Side-chain swaps in a minibinder against a DUF2147 protein

The binder covered a stretch of strands and neighbouring loops on a DUF2147 domain-containing protein from Gammaproteobacteria, a surface where aromatic and aliphatic side chains lay among charged ones. All structures and binding outcomes here were computed, and none was measured.

Target sequence: MKYLISLALTLFPISSFAMVDEYQLEQLIGWTLLESKQIEGYITESGERSDDFEGCDFDMRVFFTDGTTVTCNSYGYQYAFMPKALIFGKSVNYKGKQFTLYKMLVQNQLYDIN

Starting binder, 88 residues: SEERRRRSRESFERLIEFLEENGLGTPEIEATINDLQAAAEEGDPDDVQVPSYLLREEVEGLPISPEQRRELQELLIELYPAIQEALQ

The two are predicted to dock like this:
Amino acid sequence: MKYLISLALTLFPISSFAMVDEYQLEQLIGWTLLESKQIEGYITESGERSDDFEGCDFDMRVFFTDGTTVTCNSYGYQYAFMPKALIFGKSVNYKGKQFTLYKMLVQNQLYDIN
Amino acid sequence: SEERRRRSRESFERLIEFLEENGLGTPEIEATINDLQAAAEEGDPDDVQVPSYLLREEVEGLPISPEQRRELQELLIELYPAIQEALQ
């Protein structure tokens, strides 16, 4: 019995990593990376609680493992368990008042937050 | 798309009607709504964010009944996703 093992290159599919694309990076021009946090869970506006992350909905609160929270001010869906969140800030002057705007990046999705 | 912009405009109209019918349309709130609508129609997401924040603060401060608050919340839940979709 001849076992000639052909050296066949196994074609493993190259897994696509979820990456922030150039379009999303362009949206962050002029923004400063302030913090990196771990999402612990969320509470919806109706009071439903979960220990994962399913994106943002209006008035949803997102909890981080460091005991802080943010409130969602945009809508978007994704699923992740305890994902990393990158918090960006930008100071703006609006009608003579200074405001700090915040964005949260989770994997490849940006959210407006307060 | 034009349909997404139309839905956004309709959501603004419903909010404006609610405020006017209930005597809640102050000059401050009207100016913020006008700024927000203009920003949404121009399609600049950064110009939307401050007026969006201010509108929420200004309407939160209104001395309204629980039923008015519930109706206002429903209008805002309709409005904000419609703006976001129109920006895409």
């Amino acid at each position: 019995m001849k076992y000639l093992i052909s050296l066949a290159l196994t074609l493993f599919p190259i897994s696509s990593f979820a990456m922030v694309d150039e379009y999303q990076l362009e949206q962050l021009i002029g923004w400063t990376l302030l913090e990196s946090k771990q999402i612990e869970g969320y509470i919806t506006e109706s009071g439903e609680r979960s220990d994962d992350f399913e994106g943002c909905d209006f008035d949803m609160r997102v909890f981080f493992t460091d005991g802080t929270t943010v409130t969602c001010n945009s809508y978007g869906y994704q699923y992740a368990f305890m994902p990393k969140a990158l918090i960006f800030g930008k100071s703006v002057n609006y009608k003579g008042k200074q405001f700090t705007l915040y964005k949260m990046l989770v994997q490849n999705q940006l959210y407006d937050i307060n | 798309s034009e349909e997404r912009r139309r839905r956004s405009r309709e959501s603004f109209e419903r909010l404006i009607e609610f405020l006017e019918e209930n005597g809640l349309g102050t000059p401050e709130i009207e100016a913020t709504i006008n700024d927000l609508q203009a920003a949404a129609e121009e399609g600049d997401p950064d110009d939307v964010q401050v007026p969006s924040y201010l509108l929420r603060e200004e309407v939160e401060g209104l001395p309204i009944s629980p039923e008015q608050r519930r109706e206002l919340q429903e209008l805002l839940i309709e409005l904000y996703p419609a703006i976001q979709e129109a920006l895409q």

In the starting model, the binder's third helix lay across target Y94, F99 and L101, and its fourth helix met the loop residues F58 and Y75 of the target. Its second helix reached target Y94 and K95. Each candidate was made from the running best, initially this starting design, and compared with it.

1. Q49->V replaced a third-helix glutamine that lay against target L101 and D112 and hydrogen-bonded to the backbone of Y102. Predicted binding was weaker, and the starting design was kept. The candidate could not be placed reliably on the target. Valine cannot form the hydrogen bond, and its branching close to the backbone may suit this helical site poorly.

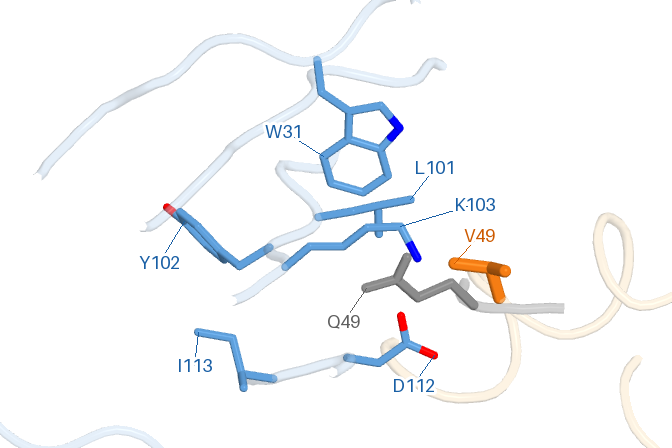
Binder Q49->V near target L101, Y102 and D112, with the old side chain in gray, the new one in orange and target residues in blue. Throughout, dashed lines are the polar contacts of just the one model drawn; a bond that most other predictions lack is treated as absent in the text.

2. Y53->H and L54->V changed neighbours in the third helix, the tyrosine resting on target N114 and the leucine on Y94 and F99. The prediction was about level, so neither swap was kept. Histidine hydrogen-bonded to target N114 and touched F99 and L101, while valine retained the leucine's partners. Nearby contacts were both gained and lost, perhaps cancelling out.

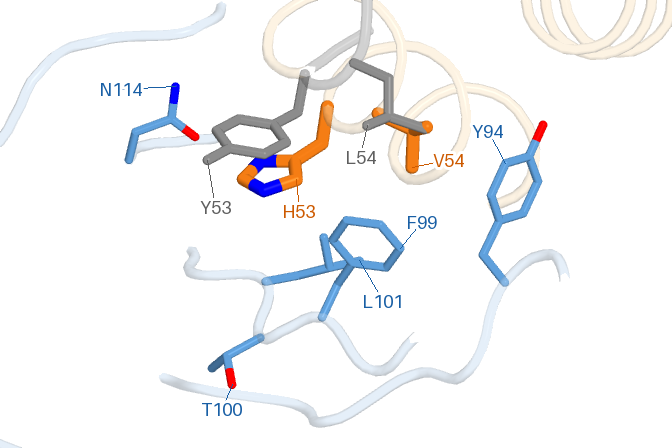
Binder Y53->H and L54->V with target Y94, F99, L101 and N114.

3. Q49->G removed the side chain facing target L101, Y102 and D112, and Q84->E altered a fourth-helix residue that touched target Y75 and hydrogen-bonded to its backbone. Predicted binding hardly moved, and the running best stood. Glycine only grazed target L101, glutamate sat near the like-charged D112, and binder V50 picked up target V92. These contacts did not explain the tolerance, but the Q49 hydrogen bond was evidently dispensable in this pairing.

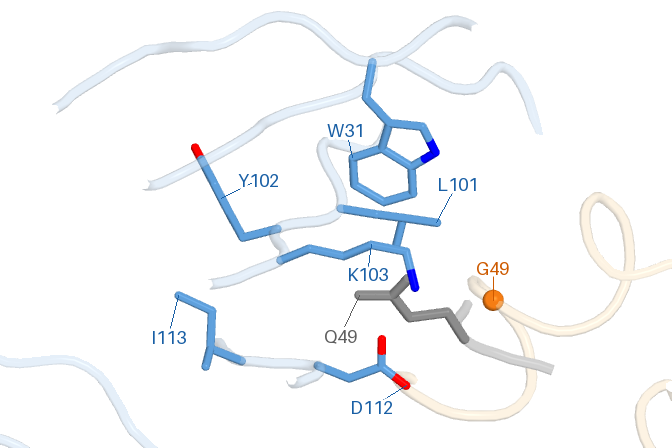
Binder Q49->G with target L101, Y102 and D112.

4. I77->W enlarged a fourth-helix residue that leaned on target F58. The predicted effect was neutral, and isoleucine stayed. Tryptophan merely brushed target D57 and F58, so its extra surface apparently found little to cover.

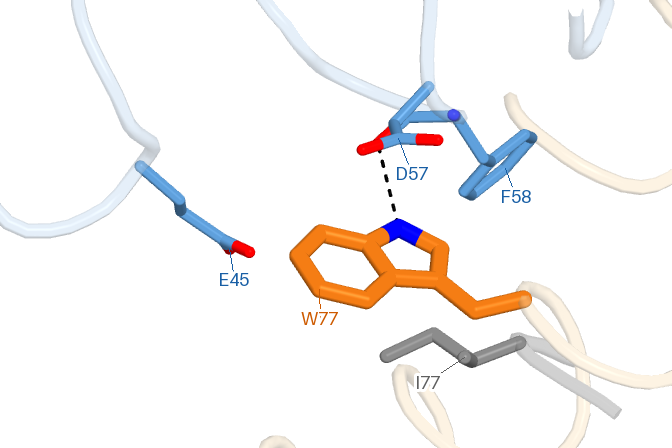
Binder I77->W beside target D57 and F58.

5. Q49->E and Y53->E put acids in place of the residues contacting target L101, Y102 and D112, and target N114, respectively. The candidate came out behind in the prediction and was dropped. No dependable bound arrangement emerged. Negative charge near target D112 and the hydrophobic L101 may have been unfavorable, though the swaps could not be judged separately.

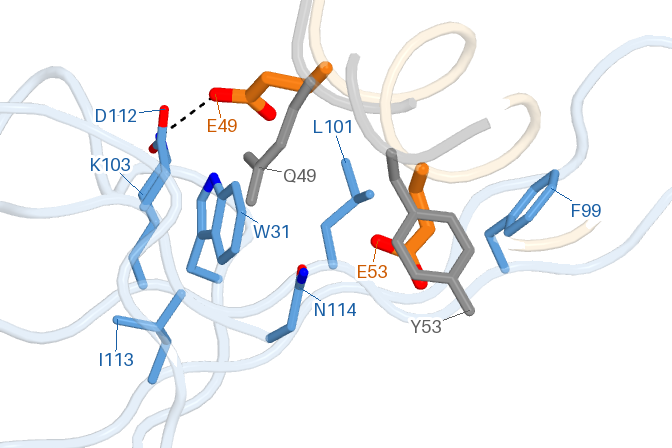
Binder Q49->E and Y53->E among target L101, D112 and N114.

6. D46->F replaced a third-helix aspartate salt-bridged to target K90, and Q84->V replaced the glutamine bonded to the backbone of target Y75. The modelled interaction got weaker, and both were discarded. The binder's position became uncertain. Each swap traded a polar contact for a nonpolar side chain, and either could have been responsible.

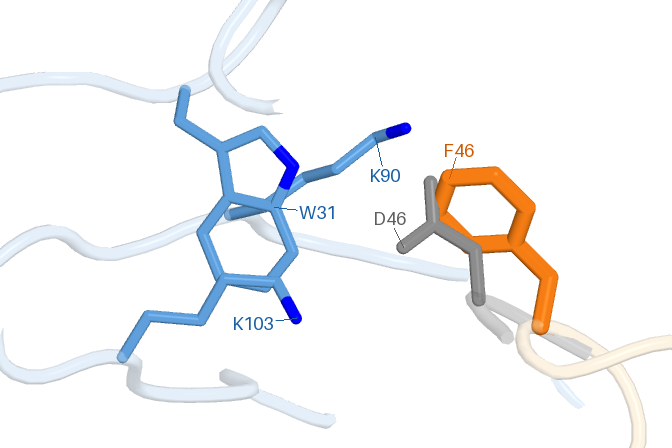
Binder D46->F near target W31, K90 and K103.

7. D35->W changed the second-helix aspartate that hydrogen-bonded to target Y94 and formed a salt bridge with K95. Predicted binding was much weaker, so aspartate remained. The model gave no trustworthy complex. A bulky, uncharged ring probably could neither replace those polar contacts nor fit comfortably in their place.

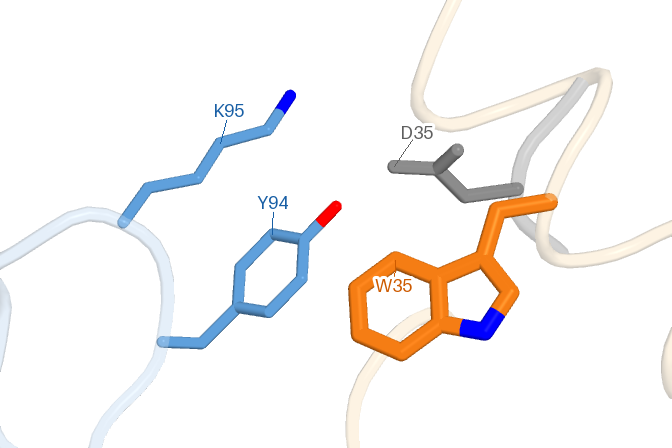
Binder D35->W next to target Y94 and K95.

8. V50->L lengthened a third-helix residue nestled against target Y94, F99 and L101, while P81->K replaced a fourth-helix proline with no steady partner. This candidate came out ahead in the prediction and became the running best. Leucine kept valine's partners, and lysine formed a salt bridge with target D57 while lying along F58 and Y75. Binder D46 and Q49 gained polar contacts to target K103, although binder P51 left target Y94 and binder R56 and L76 left F58. Fuller hydrophobic packing, the new charge pair and removal of a helix proline could all have contributed.

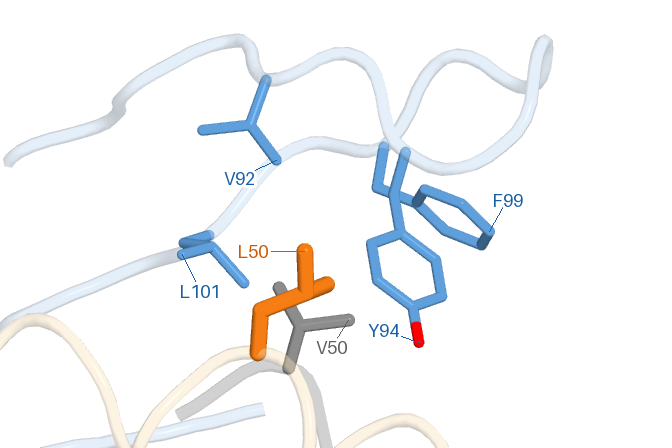
Binder V50->L with target V92, Y94, F99 and L101.

9. Q49->V was tried on the new running best, where the glutamine hydrogen-bonded to target K103 in addition to contacting L101, Y102 and D112. The predicted effect was negative, and glutamine stayed. Valine touched only target L101. Binder D35 lost its bond to target Y94, binder D46 its bridge to K103, and binder L50 its contact with F99, although binder P51 and Y53 gained packing. Since glycine had been tolerated in candidate 3, an awkward shape that shifted the helix seemed likelier than lost hydrogen bonds alone.

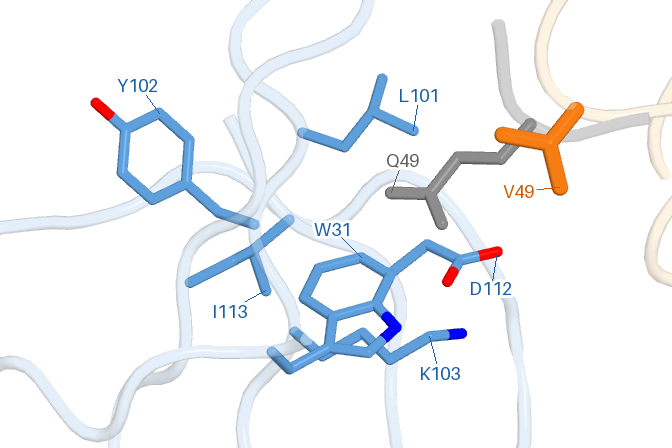
Binder Q49->V with target L101, Y102, K103 and D112.

10. L54->Y and I77->E changed the aliphatic residues resting on target Y94 and F99, and on target F58, respectively. The candidate fell far behind in the prediction and was set aside. It found no well-defined position on the target. Tyrosine may have crowded the aromatic patch, or glutamate may have made a poor neighbour for the phenylalanine ring.

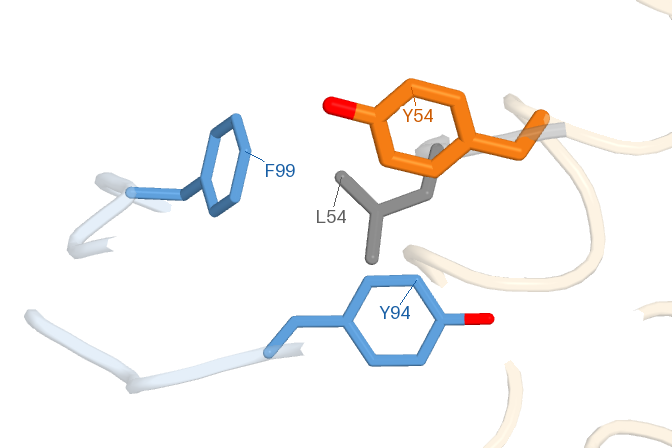
Binder L54->Y beside target Y94 and F99.

11. Q49->I replaced the glutamine bonded to target Y102 and K103, and K81->N shortened the lysine that reached target D57, F58 and Y75. The modelled interaction got much weaker, leaving the running best unchanged. The complex was too uncertain to read contacts from. Isoleucine branches like valine, and asparagine lacks lysine's charge and reach, so both were plausible causes.

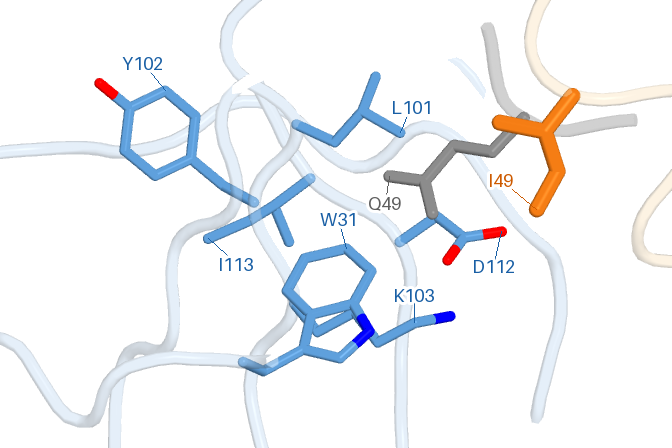
Binder Q49->I near target L101, Y102, K103 and D112.

12. Q84->F put a ring in place of the glutamine that touched target Y75 and bonded to its backbone. Predicted binding weakened, and the swap was not kept. Phenylalanine still lay against target Y75 but made no hydrogen bond, suggesting that this loop was better served by a polar side chain than by added nonpolar surface.

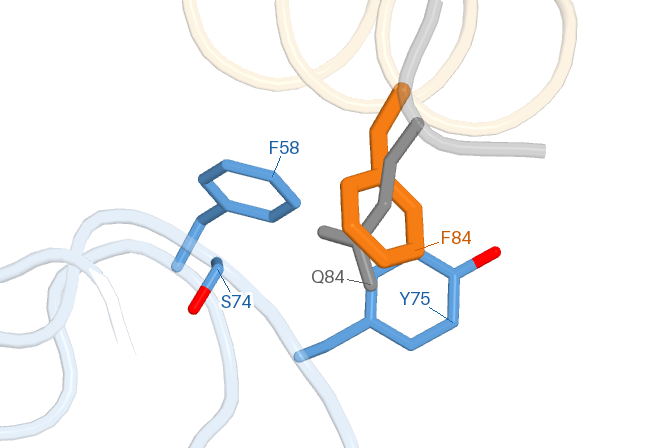
Binder Q84->F with target F58, S74 and Y75.

13. D46->Y replaced the aspartate now bridged to target K103, and R56->K changed a third-helix arginine that paired with target D59 and hydrogen-bonded to N73. The prediction showed no clear difference, so the running best was retained. Tyrosine had no lasting partner, and lysine kept only the salt bridge to target D59. The lost contacts therefore seemed to matter little in this combination.

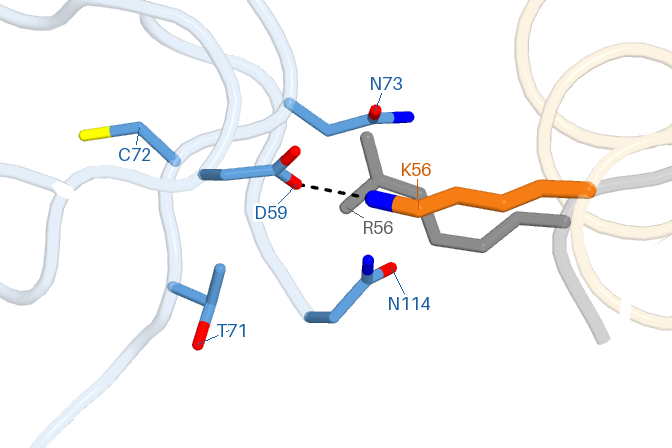
Binder R56->K near target D59 and N73.

14. Y80->E and K81->I altered adjacent fourth-helix residues, the tyrosine lying on target F58 and the lysine contacting D57, F58 and Y75. The pair came out behind in the prediction and went no further. Glutamate still touched target F58, but isoleucine only skimmed F58 and Y75, and the salt bridge was gone. Poorer cover of those rings, or a more negative binder surface near target D57, could account for it.

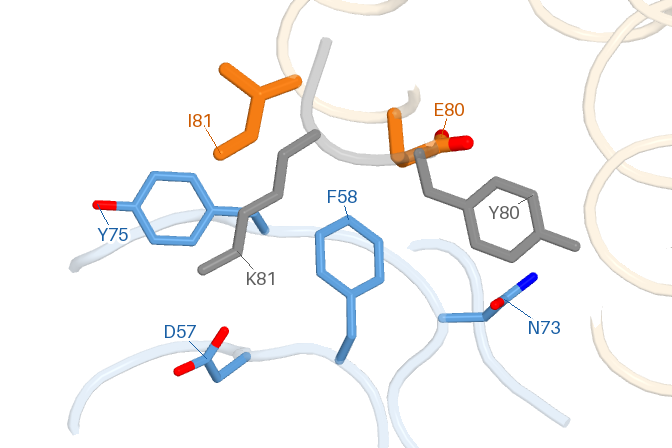
Binder Y80->E and K81->I with target D57, F58 and Y75.

15. P45->K replaced a third-helix proline that had no stable target contact, and L54->R replaced the leucine against target Y94 and F99. The predicted effect was negative, and neither was carried forward. Lysine hydrogen-bonded to target Y23, while arginine stayed against both aromatic rings. Placing a charge on that hydrophobic patch may have cost more than the new bond supplied.

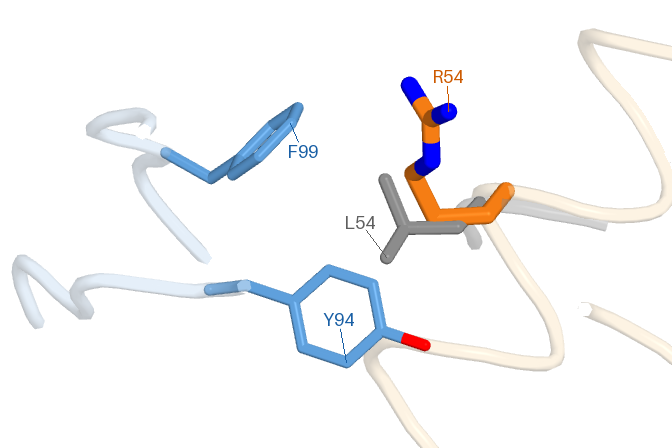
Binder L54->R against target Y94 and F99.

16. L54->K changed the same leucine on target Y94 and F99, and K81->P restored the original proline in place of the lysine at target D57, F58 and Y75. Predicted binding was far weaker, and the running best held. No convincing complex was obtained. Charge on the aromatic patch and loss of the lysine's contacts were both possible reasons.

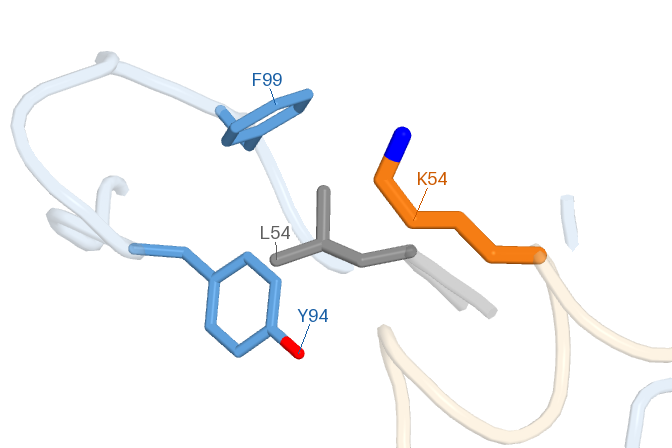
Binder L54->K with target Y94 and F99.

17. P51->M replaced a third-helix proline that no longer had a steady partner, and Y80->F removed the hydroxyl from the ring touching target F58. The modelled interaction got much stronger, making this the running best. Methionine settled against target Y94, and phenylalanine remained on F58. Binder D46 gained packing and a hydrogen bond with target W31, while binder Y53 left target N114. Both swaps offered nonpolar surface to aromatic partners, and losing proline may have steadied the helix, but their shares of the gain were unresolved.

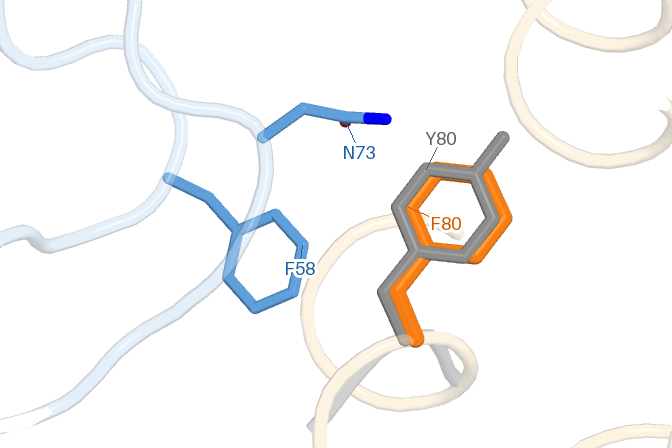
Binder Y80->F near target F58 and N73.

18. L50->Y enlarged the leucine now seated among target V92, Y94, F99 and L101, and Q84->L replaced the glutamine bonded to the backbone of target Y75. The predicted effect was strongly negative, so both were dropped. Tyrosine kept only target Y94 and F99, and the new leucine touched S74 without a hydrogen bond. Binder D46 exchanged target W31 and K103 for L101. An oversized ring may have displaced the third helix, compounding the loss of a polar side chain at 84.

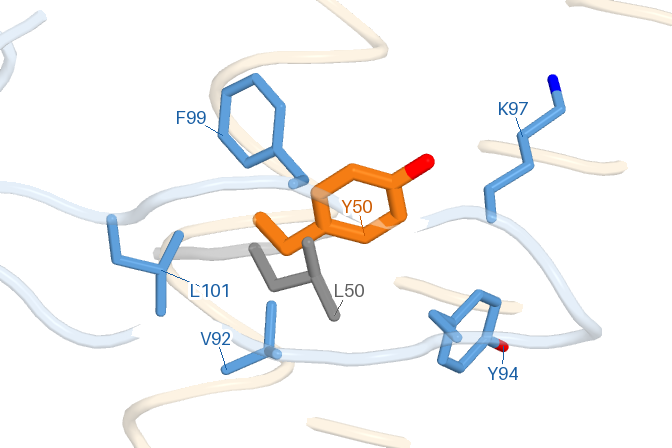
Binder L50->Y among target V92, Y94, F99 and L101.

19. F80->I exchanged the ring resting on target F58 for an aliphatic side chain. Predicted binding was stronger, and this became the running best. Isoleucine kept the contact with target F58, while binder Q84 touched target S74 and moved its hydrogen bond from the backbone of Y75 to that of N73. The salt bridges from binder D46 to target K103 and from binder K81 to target D57 disappeared. The smaller residue may have let the fourth helix settle more closely, though the contacts alone did not explain the gain.

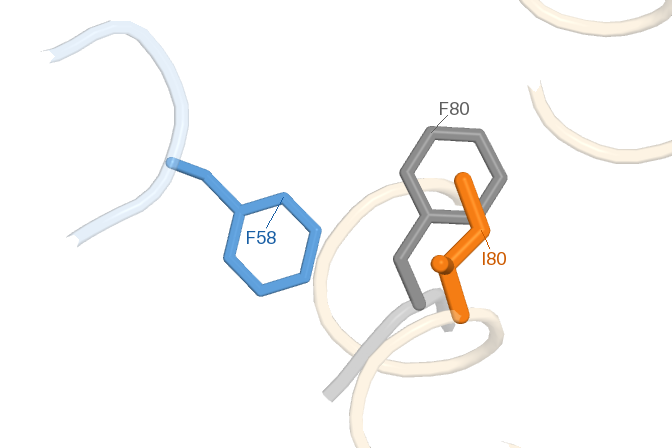
Binder F80->I against target F58.

Candidate 19 was the best overall, carrying V50->L, P51->M, Y80->I and P81->K. It came out far ahead of the starting design in the prediction, with a confidently modelled interface.

Final binder: SEERRRRSRESFERLIEFLEENGLGTPEIEATINDLQAAAEEGDPDDVQLMSYLLREEVEGLPISPEQRRELQELLIELIKAIQEALQ

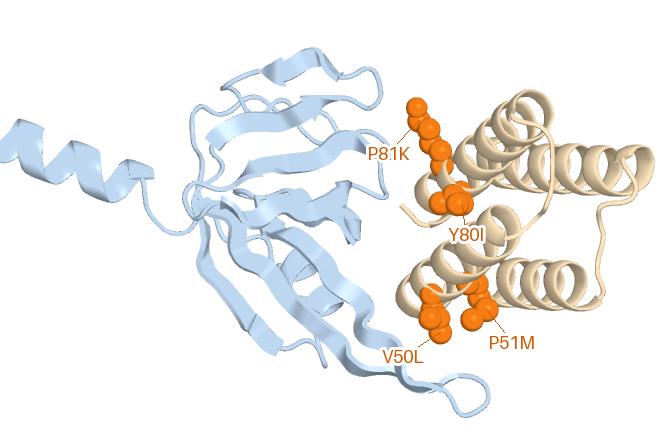
The whole final complex, with the target in pale blue, the binder in pale orange and side chains that differ from the start as orange spheres.

The predictions favored medium-sized nonpolar side chains on two patches of this target. Binder L50, M51 and L54 covered the strand patch of target V92, Y94, F99 and L101, while binder I77 and I80 covered target F58. At binder position 80, isoleucine was preferred to phenylalanine in a direct comparison. Binder K81 lay along target F58 and Y75, and its long side chain may have mattered more than its salt bridge, which the final model lacked.

Around these patches, the predictions favored polar binder residues: D35 bonding to target Y94, Q49 to target Y102 and K103, and Q84 to the backbone of target N73 and to D112. Binder positions 46, 53 and 56 each tolerated a change as part of a pair. Single swaps argued against tryptophan at binder position 35, valine at 49 and phenylalanine at 84. Paired swaps, less conclusively, argued against tyrosine at binder position 50 or 54, positive charge at 54, acids facing target F58, and shortening binder K81.